Changing a nanobody against a DUF7674 protein

A tryptophan stands out among the helices of the binding site on this DUF7674 domain-containing protein from Sphingobacterium nematocida. The binder is a nanobody, numbered sequentially along its chain. Every structure and binding effect here comes from computation, and none is measured.

Target: MGTVKMETKIKNTLMQWIPGIQPASEDESDYDLLRRLACSCMDRIHIGTDEDLQWVEDIGKVVNLLYQSGNRYTKNAIENEFLSELIREECPASLKLHMALLPRELRKEYLKVILEN

Starting nanobody: QVQLQESGGGLVQAGGSLRLSCAASGRTDGINIFAWFRQTPGKEREFVAAISWSGGPTLYADSVKGRLTISRGNAKNTVSLQMNVLKPDDTAVYYCAALSRESPSFLDYWGQGTQVTVSS

Predicted structure:
């Protein structure tokens, strides 16, 4: 606390609601933060311990709440950066896993992003 | 081991107000995020509002912005949903949900729901 710079709704939610989330720099964009978050999820999925996969599920729960409450800008940022990064390494096996890790509401959006390529 | 109990539902005329409350009991030390969802028969449960004790903004679905307000309740581990200018479309069962940070993960808890009926 003490910064005079106003953070976006995306940054405020992610940083306050998820332990350990901090911007990479003072000027990191919402899009870049969401992409980094998705990359962190992918790293944990590749490691694949129960604890890592549970962390991914937890991230998905917070991102889902942000998505459901968001305007078009927020929804686009999540679709284009977070969901699209999860799709980058898709295959039949990874699709089943990624679907299982996402909240029900985000699964529908995930499938839409897959179909749009 | 967390129980959520909603209260405050009922019948109200369109344009009226209700205040819902949700109290958490049991092992509540890890609870940090509360949300309200609602469901009409035959439809999927839809998001209404969310709040975190950690700070950050309150979150609202577009359909309820400006009319419904989520806030901390007066008692510990209690959340409220102030519902103003109610419409028949707001008729639903309202569910309280909580995410508890019970290391290493969040666990979802849901209440039994409280009926809100808005008559025209």
């Amino acid at each position: 606390m003490g910064t005079v710079k106003m953070e976006t709704k995306i940054k405020n939610t992610l940083m306050q609601w998820i332990p350990g989330i901090q911007p990479a720099s003072e000027d990191e964009s919402d899009y870049d933060l969401l992409r980094r978050l998705a990359c962190s999820c992918m790293d944990r999925i590749h490691i694949g311990t129960d604890e890592d996969l549970q962390w991914v599920e937890d991230i998905g729960k917070v991102v889902n709440l942000l998505y459901q409450s968001g305007n078009r800008y927020t929804k686009n940022a999540i679709e284009n950066e977070f969901l699209s990064e999860l799709i980058r390494e898709e295959c039949p096996a990874s699709l089943k896993l990624h679907m299982a890790l996402l909240p029900r509401e985000l699964r529908k959006e995930y499938l839409k992003v897959i179909l749009e390529n | 081991q967390v129980q959520l109990q909603e209260s405050g539902g009922g019948l109200v005329q369109a344009g009226g107000s209700l205040r819902l409350s949700c109290a958490a009991s049991g092992r509540t030390d890890g609870i940090n995020i509360f949300a309200w969802f609602r469901q009409t028969p035959g439809k999927e449960r839809e998001f209404v509002a969310a709040i975190s004790w950690s700070g950050g903004p309150t979150l609202y679905a577009d359909s309820v912005k400006g009319r419904l307000t989520i806030s901390r309740g007066n008692a510990k581990n209690t959340v409220s949903l102030q519902m103003n200018v109610l419409k028949p479309d707001d008729t639903a069962v309202y569910y309280c949900a909580a995410l508890s940070r019970e290391s290493p993960s969040f666990l979802d808890y849901w209440g039994q729901g409280t009926q809100v009926t808005v008559s025209s």

At the start, the target's tryptophan, W17, meets binder I33 in CDR1 and A50, S52, G55 and L59 in CDR2. The binder's framework residue F47 rests on target L65, Q68 and S69, while CDR3 reaches target Q54, D58 and K61. All changes are in the binder. Each mutant is built on and compared with the current lead, initially the starting nanobody.

I'm tempted to drop A50T/S54R from the panel. Would that mean missing a better binder? Prediction: No, drop it; binding declines sharply. In CDR2, A50 lies against target W17, while S54 only grazes target Q16. The mutant cannot be placed reliably, so its contacts are unknown. Branched threonine may crowd the tryptophan, but the long, charged arginine could equally be responsible.

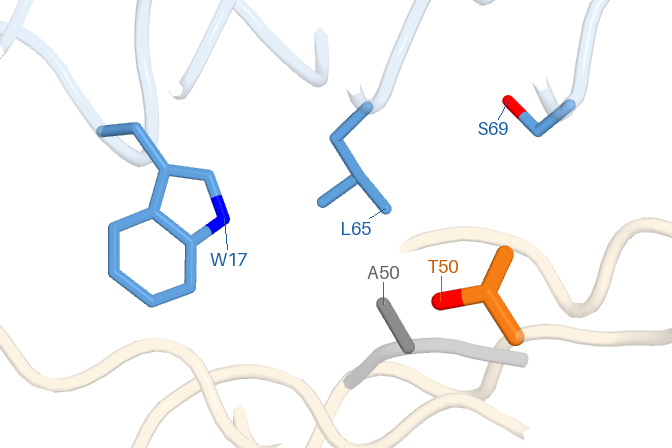
A50T beside target W17, L65 and S69, with the old side chain gray, the new one orange and target residues blue. The close-ups each come from a single predicted structure, whose polar contacts are dashed; the text counts only contacts that most of the models share.

Does G55Y/L59R outperform the current lead at binding? Prediction: No, it underperforms badly. In CDR2, the backbone of G55 hydrogen bonds to target W17, and L59 nestles among target W17, L65, L66 and S69. No dependable binding arrangement emerges for the mutant. Tyrosine may restrict a flexible turn, and arginine would bring charge to a largely nonpolar patch.

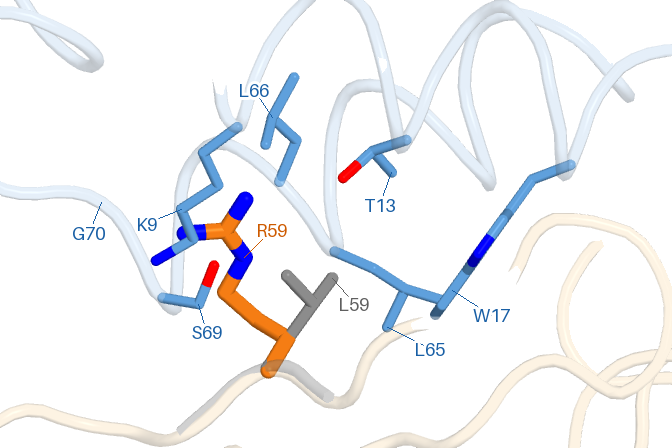
L59R laid onto the earlier design's pose, near target W17, L65, L66 and S69.

Is S54T/L59Y an upgrade over the current lead? Prediction: No, it's a large downgrade in binding. The model cannot settle on a position for this mutant. Since S54 hardly reaches target Q16, suspicion falls on the bulky tyrosine replacing leucine against target W17 and L65, although the pair does not isolate it.

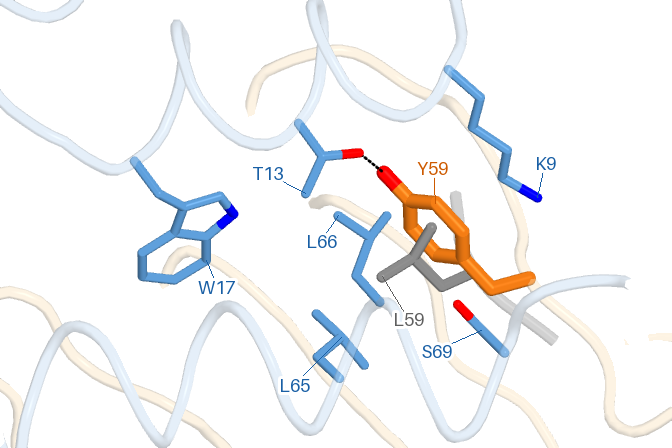
L59Y with target T13, W17, L65, L66 and S69.

Does I33Y/P57L bring about stronger binding than the current lead's? Prediction: No, binding weakens greatly. I33 touches target W17, and P57 in CDR2 lies along target K9, N12 and T13. The mutant's placement is uncertain. An aromatic ring may fit poorly beside the tryptophan, or losing proline may loosen CDR2.

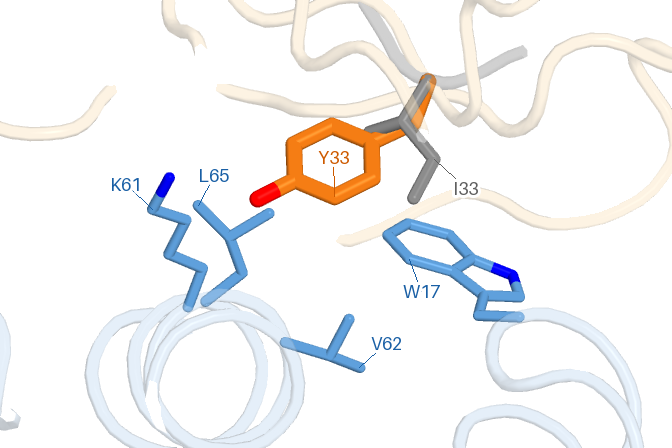
I33Y laid onto the earlier design's pose, near target W17, K61, V62 and L65.

Is binding preserved, improved, or reduced following G56S/L59F? Prediction: Greatly reduced. G56 in CDR2 skims target N12, Q16 and W17, while L59 sits against W17 and the target's leucines. Again there is no trustworthy complex to inspect. Phenylalanine is as nonpolar as leucine, so its shape may matter, though serine could also disturb the turn.

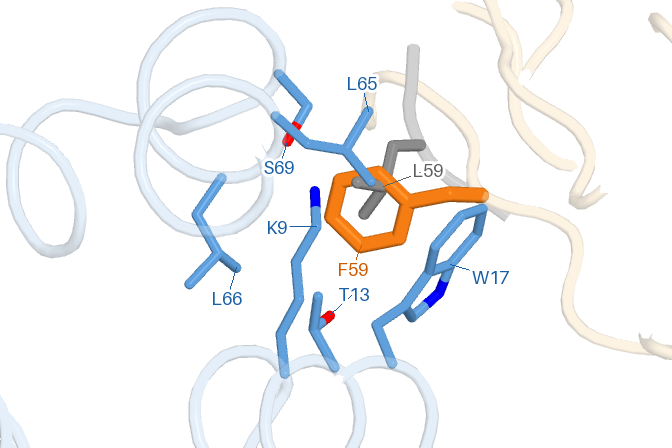
L59F among target W17, L65, L66 and S69.

Classify the effect of L99I/S100P on binding as increased, decreased, or unchanged. Prediction: Increased. In CDR3, L99 rests on target K61, whereas I99 only brushes target L65. S100 has no lasting contact, and P100 just reaches K61. Elsewhere, binder R101 gains a backbone hydrogen bond to K61, despite bringing like charges close, and binder D108 forms a salt bridge with target R104. Binder A50 leaves target W17. With so little direct contact from the new residues, the benefit may come from branched isoleucine and rigid proline shaping the loop. This mutant becomes the current lead.

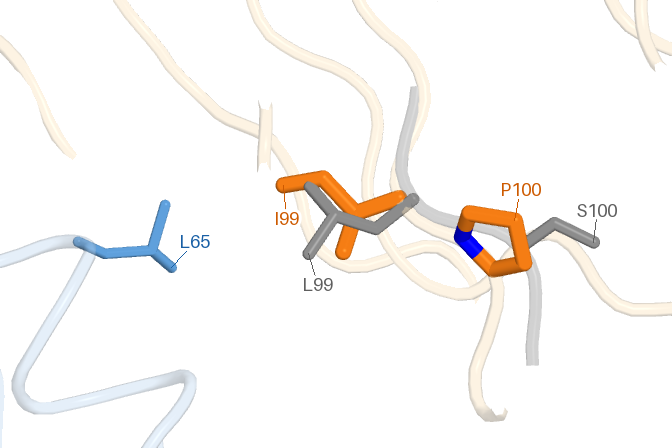
L99I/S100P near target L65, with the old binder laid onto the new pose.

I'm tempted to drop I33W/L59F from the panel. Would that mean missing a better binder? Prediction: No, drop it; binding falls steeply. In the current lead, I33 and L59 both touch target W17 and L65, with L59 also reaching T13 and S69. The mutant finds no convincing position. Large rings converging on the same patch may leave too little room.

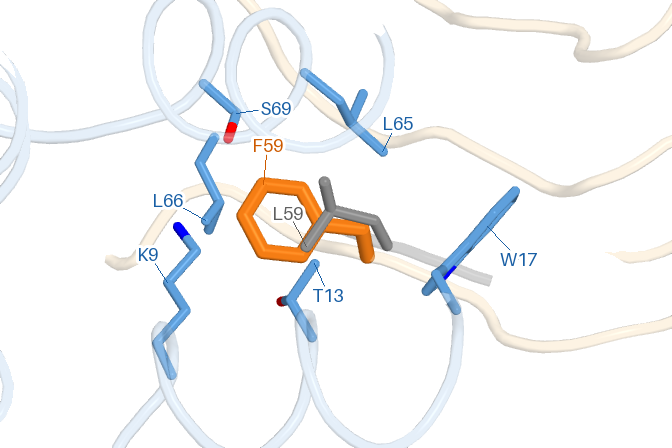
L59F with target T13, W17, L65 and S69.

Does I33W/L59E outperform the current lead at binding? Prediction: No, it underperforms by a wide margin. Binder W33 keeps the isoleucine's contacts with target W17 and L65 and adds K61 and V62. Binder E59 leaves target S69 but gains a salt bridge with K9 and a hydrogen bond to T13. Binder T58 loses its backbone hydrogen bond to W17. The added contacts do not explain the decline; partly burying a carboxylate beside nonpolar residues may cost more than the bridge returns.

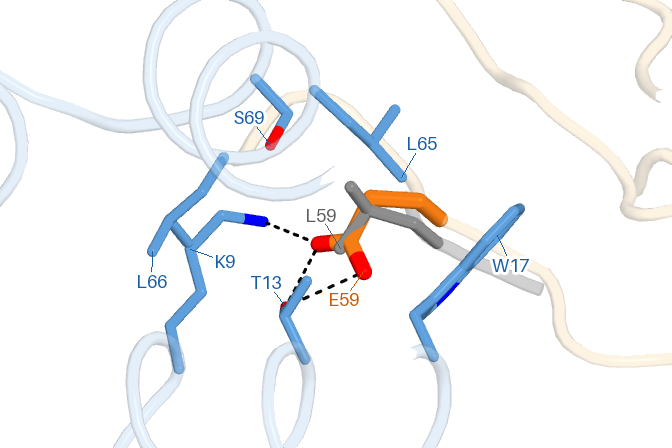
L59E beside target K9, T13, W17 and L65.

Is L59Y/L107F an upgrade over the current lead? Prediction: No, it's a major downgrade in binding. Y59 retains the leucine's partners, adds target K9 and L66, and hydrogen bonds to S69 and the backbone of L65. However, binder I33 loses L65, and binder F47 trades Q68 for L65. In CDR3, L107 rests on target E105, while F107 hardly touches target R104. The larger tyrosine may displace its neighbors, though the CDR3 change could contribute.

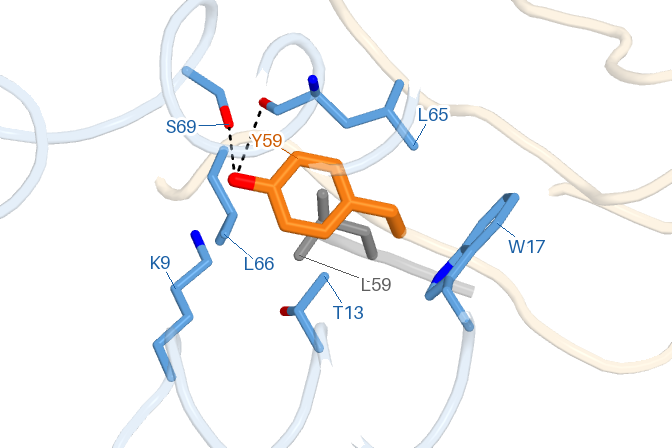
L59Y with target K9, W17, L65, L66 and S69.

Does F34M/P104R bring about stronger binding than the current lead's? Prediction: Yes, stronger binding results. Position 34 in CDR1 has no persistent target contact as either residue. In CDR3, P104 touches target K61 and P103, whereas the arginine lies along target E57 and L101 and forms a salt bridge with E57. The like-charge encounter between binder R101 and target K61 also disappears. Charge pairing is a plausible explanation, but an indirect effect of methionine remains possible. Both changes enter the current lead.

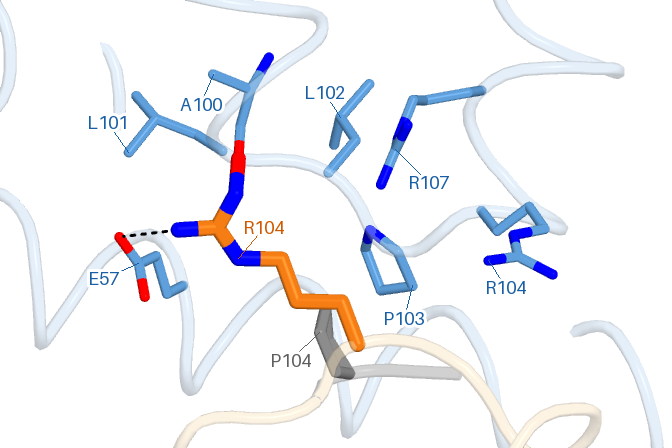
P104R near target E57, L101 and P103.

Is binding preserved, improved, or reduced following P57S/F106G? Prediction: Preserved. Like the proline, S57 touches target Q16 and W17, and it adds a hydrogen bond to the Q16 backbone. In CDR3, F106 has no stable contact, and G106 only grazes target P103 and E105. Binder T58 and P100 gain backbone hydrogen bonds to target Q16 and K61 respectively, but binder R101 loses its hold on Q54 and its salt bridge with D58. Gains and losses may cancel, and the current lead stays.

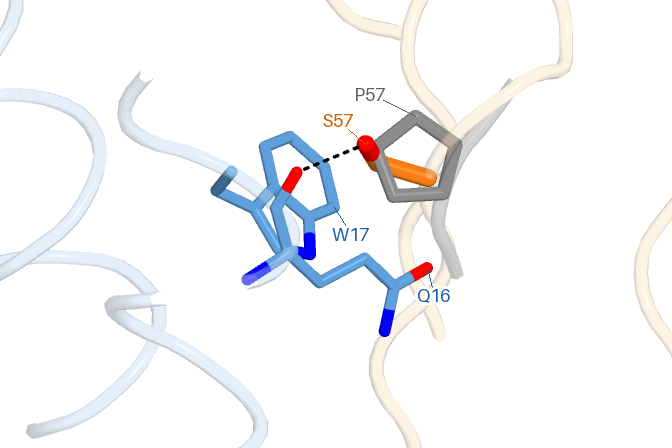
P57S beside target Q16 and W17.

Classify the effect of N32L/E102G on binding as increased, decreased, or unchanged. Prediction: Increased. In CDR1, N32 scarcely reaches target K61, while L32 packs against both D58 and K61. In CDR3, E102 only brushes K61, whereas the G102 backbone hydrogen bonds to target Q54 and D58. Binder A50 returns to target W17, I99 settles on L65, and P100 replaces R101 in making a backbone hydrogen bond to K61. Leucine may cover the lysine's nonpolar stem, and removing glutamate may let the loop approach an acidic surface. Their shares cannot be separated, and both join the current lead.

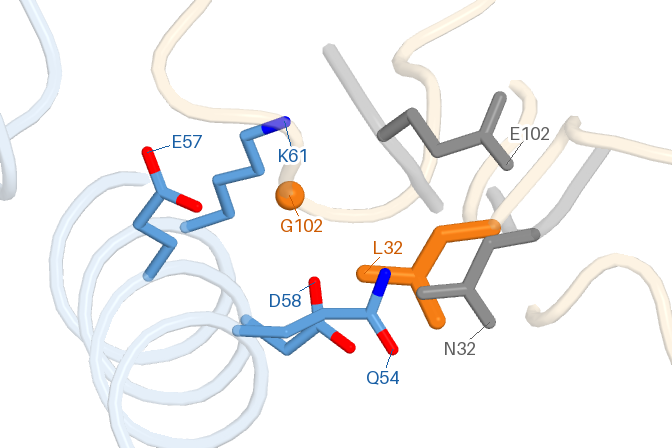
E102G and N32L near target Q54, E57, D58 and K61, with the old binder laid onto the new pose.

I'm tempted to drop G30S/S52L from the panel. Would that mean missing a better binder? Prediction: No, it binds about the same. Position 30 in CDR1 makes no regular target contact before or after, and L52 touches target W17 just as serine does. Binder L59 picks up target K9, and binder F106 picks up target L101 and L102, without evident benefit. There seems to be spare room at 52. The current lead is unchanged.

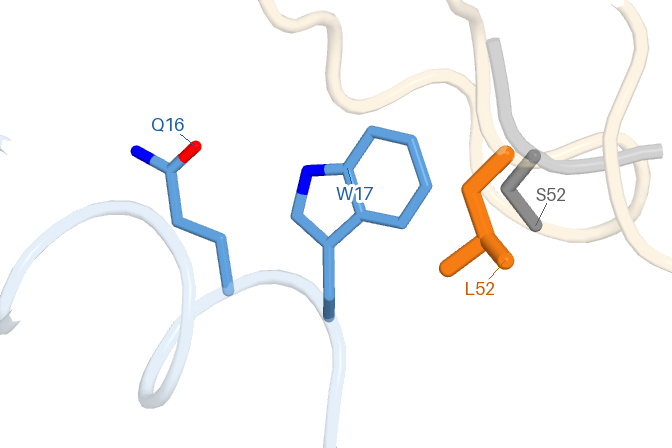
S52L next to target Q16 and W17.

Does P57K/R104Q outperform the current lead at binding? Prediction: No, it underperforms. K57 keeps the proline's contacts with target Q16 and W17. In the current lead, binder R104 forms a salt bridge with target D50 and lies along L53 and E57. Glutamine hydrogen bonds to E57 and reaches target P103 and R104, but cannot supply that bridge. Binder L32, F47 and A50 also lose target D58, L65 and W17 respectively. The missing charge at 104 is a likely cause, although lysine at 57 may contribute.

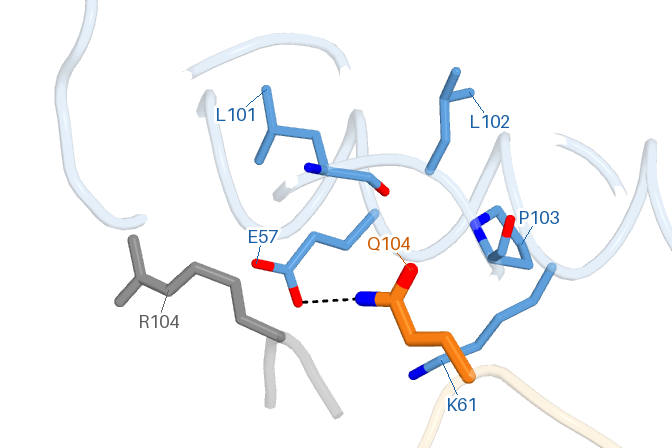
R104Q near target E57, L101 and P103, with the old binder laid onto the new pose.

Is S52L/D108E an upgrade over the current lead? Prediction: No, it's a sideways move for binding. Leucine again keeps serine's contact with target W17. In CDR3, D108 has no steady partner here, while the longer E108 approaches the like charge of target E105. Binder L59 gains target K9, and T58 loses its backbone hydrogen bond to W17. These shifts appear minor or offsetting, and neither change is kept.

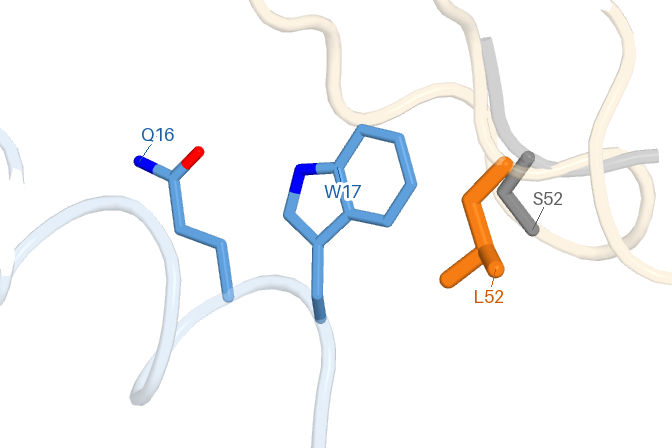
S52L with target Q16 and W17.

Does G102S/F106G bring about stronger binding than the current lead's? Prediction: No; binding roughly matches it. S102 keeps a backbone hydrogen bond to target D58, and its hydroxyl bonds to E57, D58 and the Q54 backbone. G106 gives up the phenylalanine's contact with target A100, and binder R104 loses its packing and backbone bond with E57. A small polar residue appears to fit at 102, with its new bonds perhaps offsetting those losses. The current lead stands.

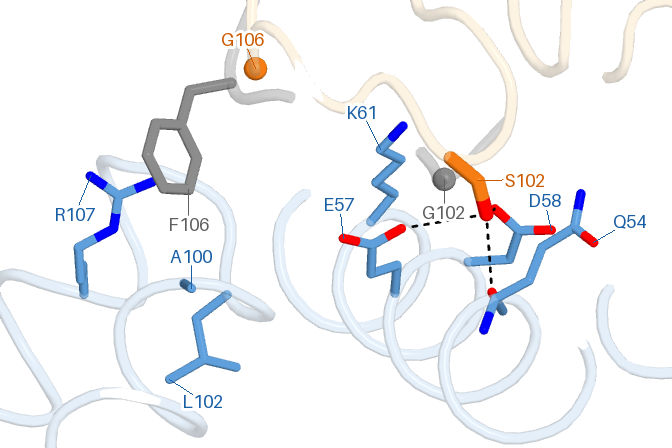
G102S/F106G with target Q54, E57, D58 and A100.

Is binding preserved, improved, or reduced following I99K/P100S? Prediction: Severely reduced. I99 rests on target K61 and L65, and the P100 backbone hydrogen bonds to K61. The mutant cannot be positioned with confidence. Lysine at 99 could repel K61, while serine at 100 could relax the loop.

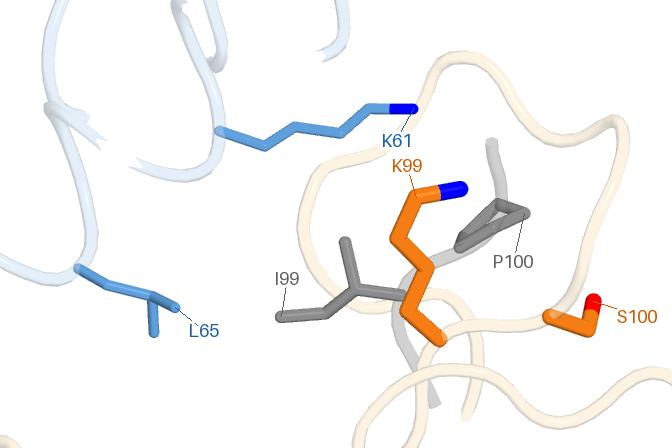
I99K/P100S beside target K61 and L65.

The best design overall carries N32L/F34M/L99I/S100P/E102G/P104R. It is predicted to bind far better than the starting nanobody, and its interface is modelled with confidence.

Final nanobody: QVQLQESGGGLVQAGGSLRLSCAASGRTDGILIMAWFRQTPGKEREFVAAISWSGGPTLYADSVKGRLTISRGNAKNTVSLQMNVLKPDDTAVYYCAAIPRGSRSFLDYWGQGTQVTVSS

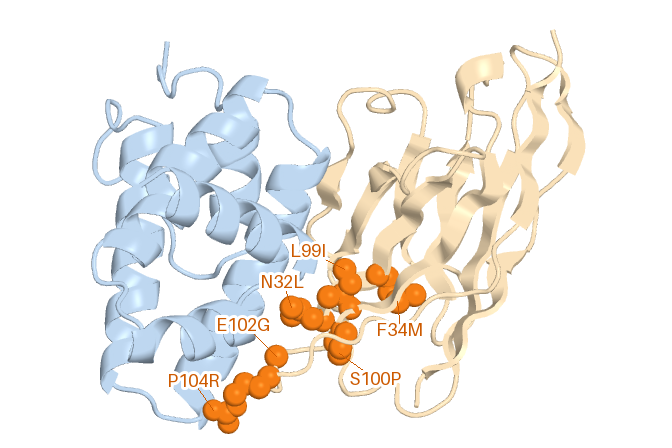
The whole final complex, with the target pale blue, the binder pale orange and side chains that differ from the start as orange spheres.

Because the changes come in pairs, the preferences of single positions remain inferences. Around target W17 and L65, the predictions favor moderate, aliphatic side chains at binder I33 and L59, supported by A50 and F47. Every mutant with an aromatic residue at 33, or an aromatic or charged one at 59, fares far worse, even when it adds contacts. Nearby, binder Y60 and D62 hold target K9 through a backbone hydrogen bond and a salt bridge.

Around target K61, the predictions favor nonpolar L32 and I99 together with proline at 100, and argue against pairing lysine at 99 with serine at 100. Along the acidic stretch of target D50, E57 and D58, they favor glycine or serine at binder 102, letting the backbone make hydrogen bonds, and arginine at 104 over proline or glutamine. Binder positions 52 and 106 appear tolerant, with little predicted gain from the changes tried.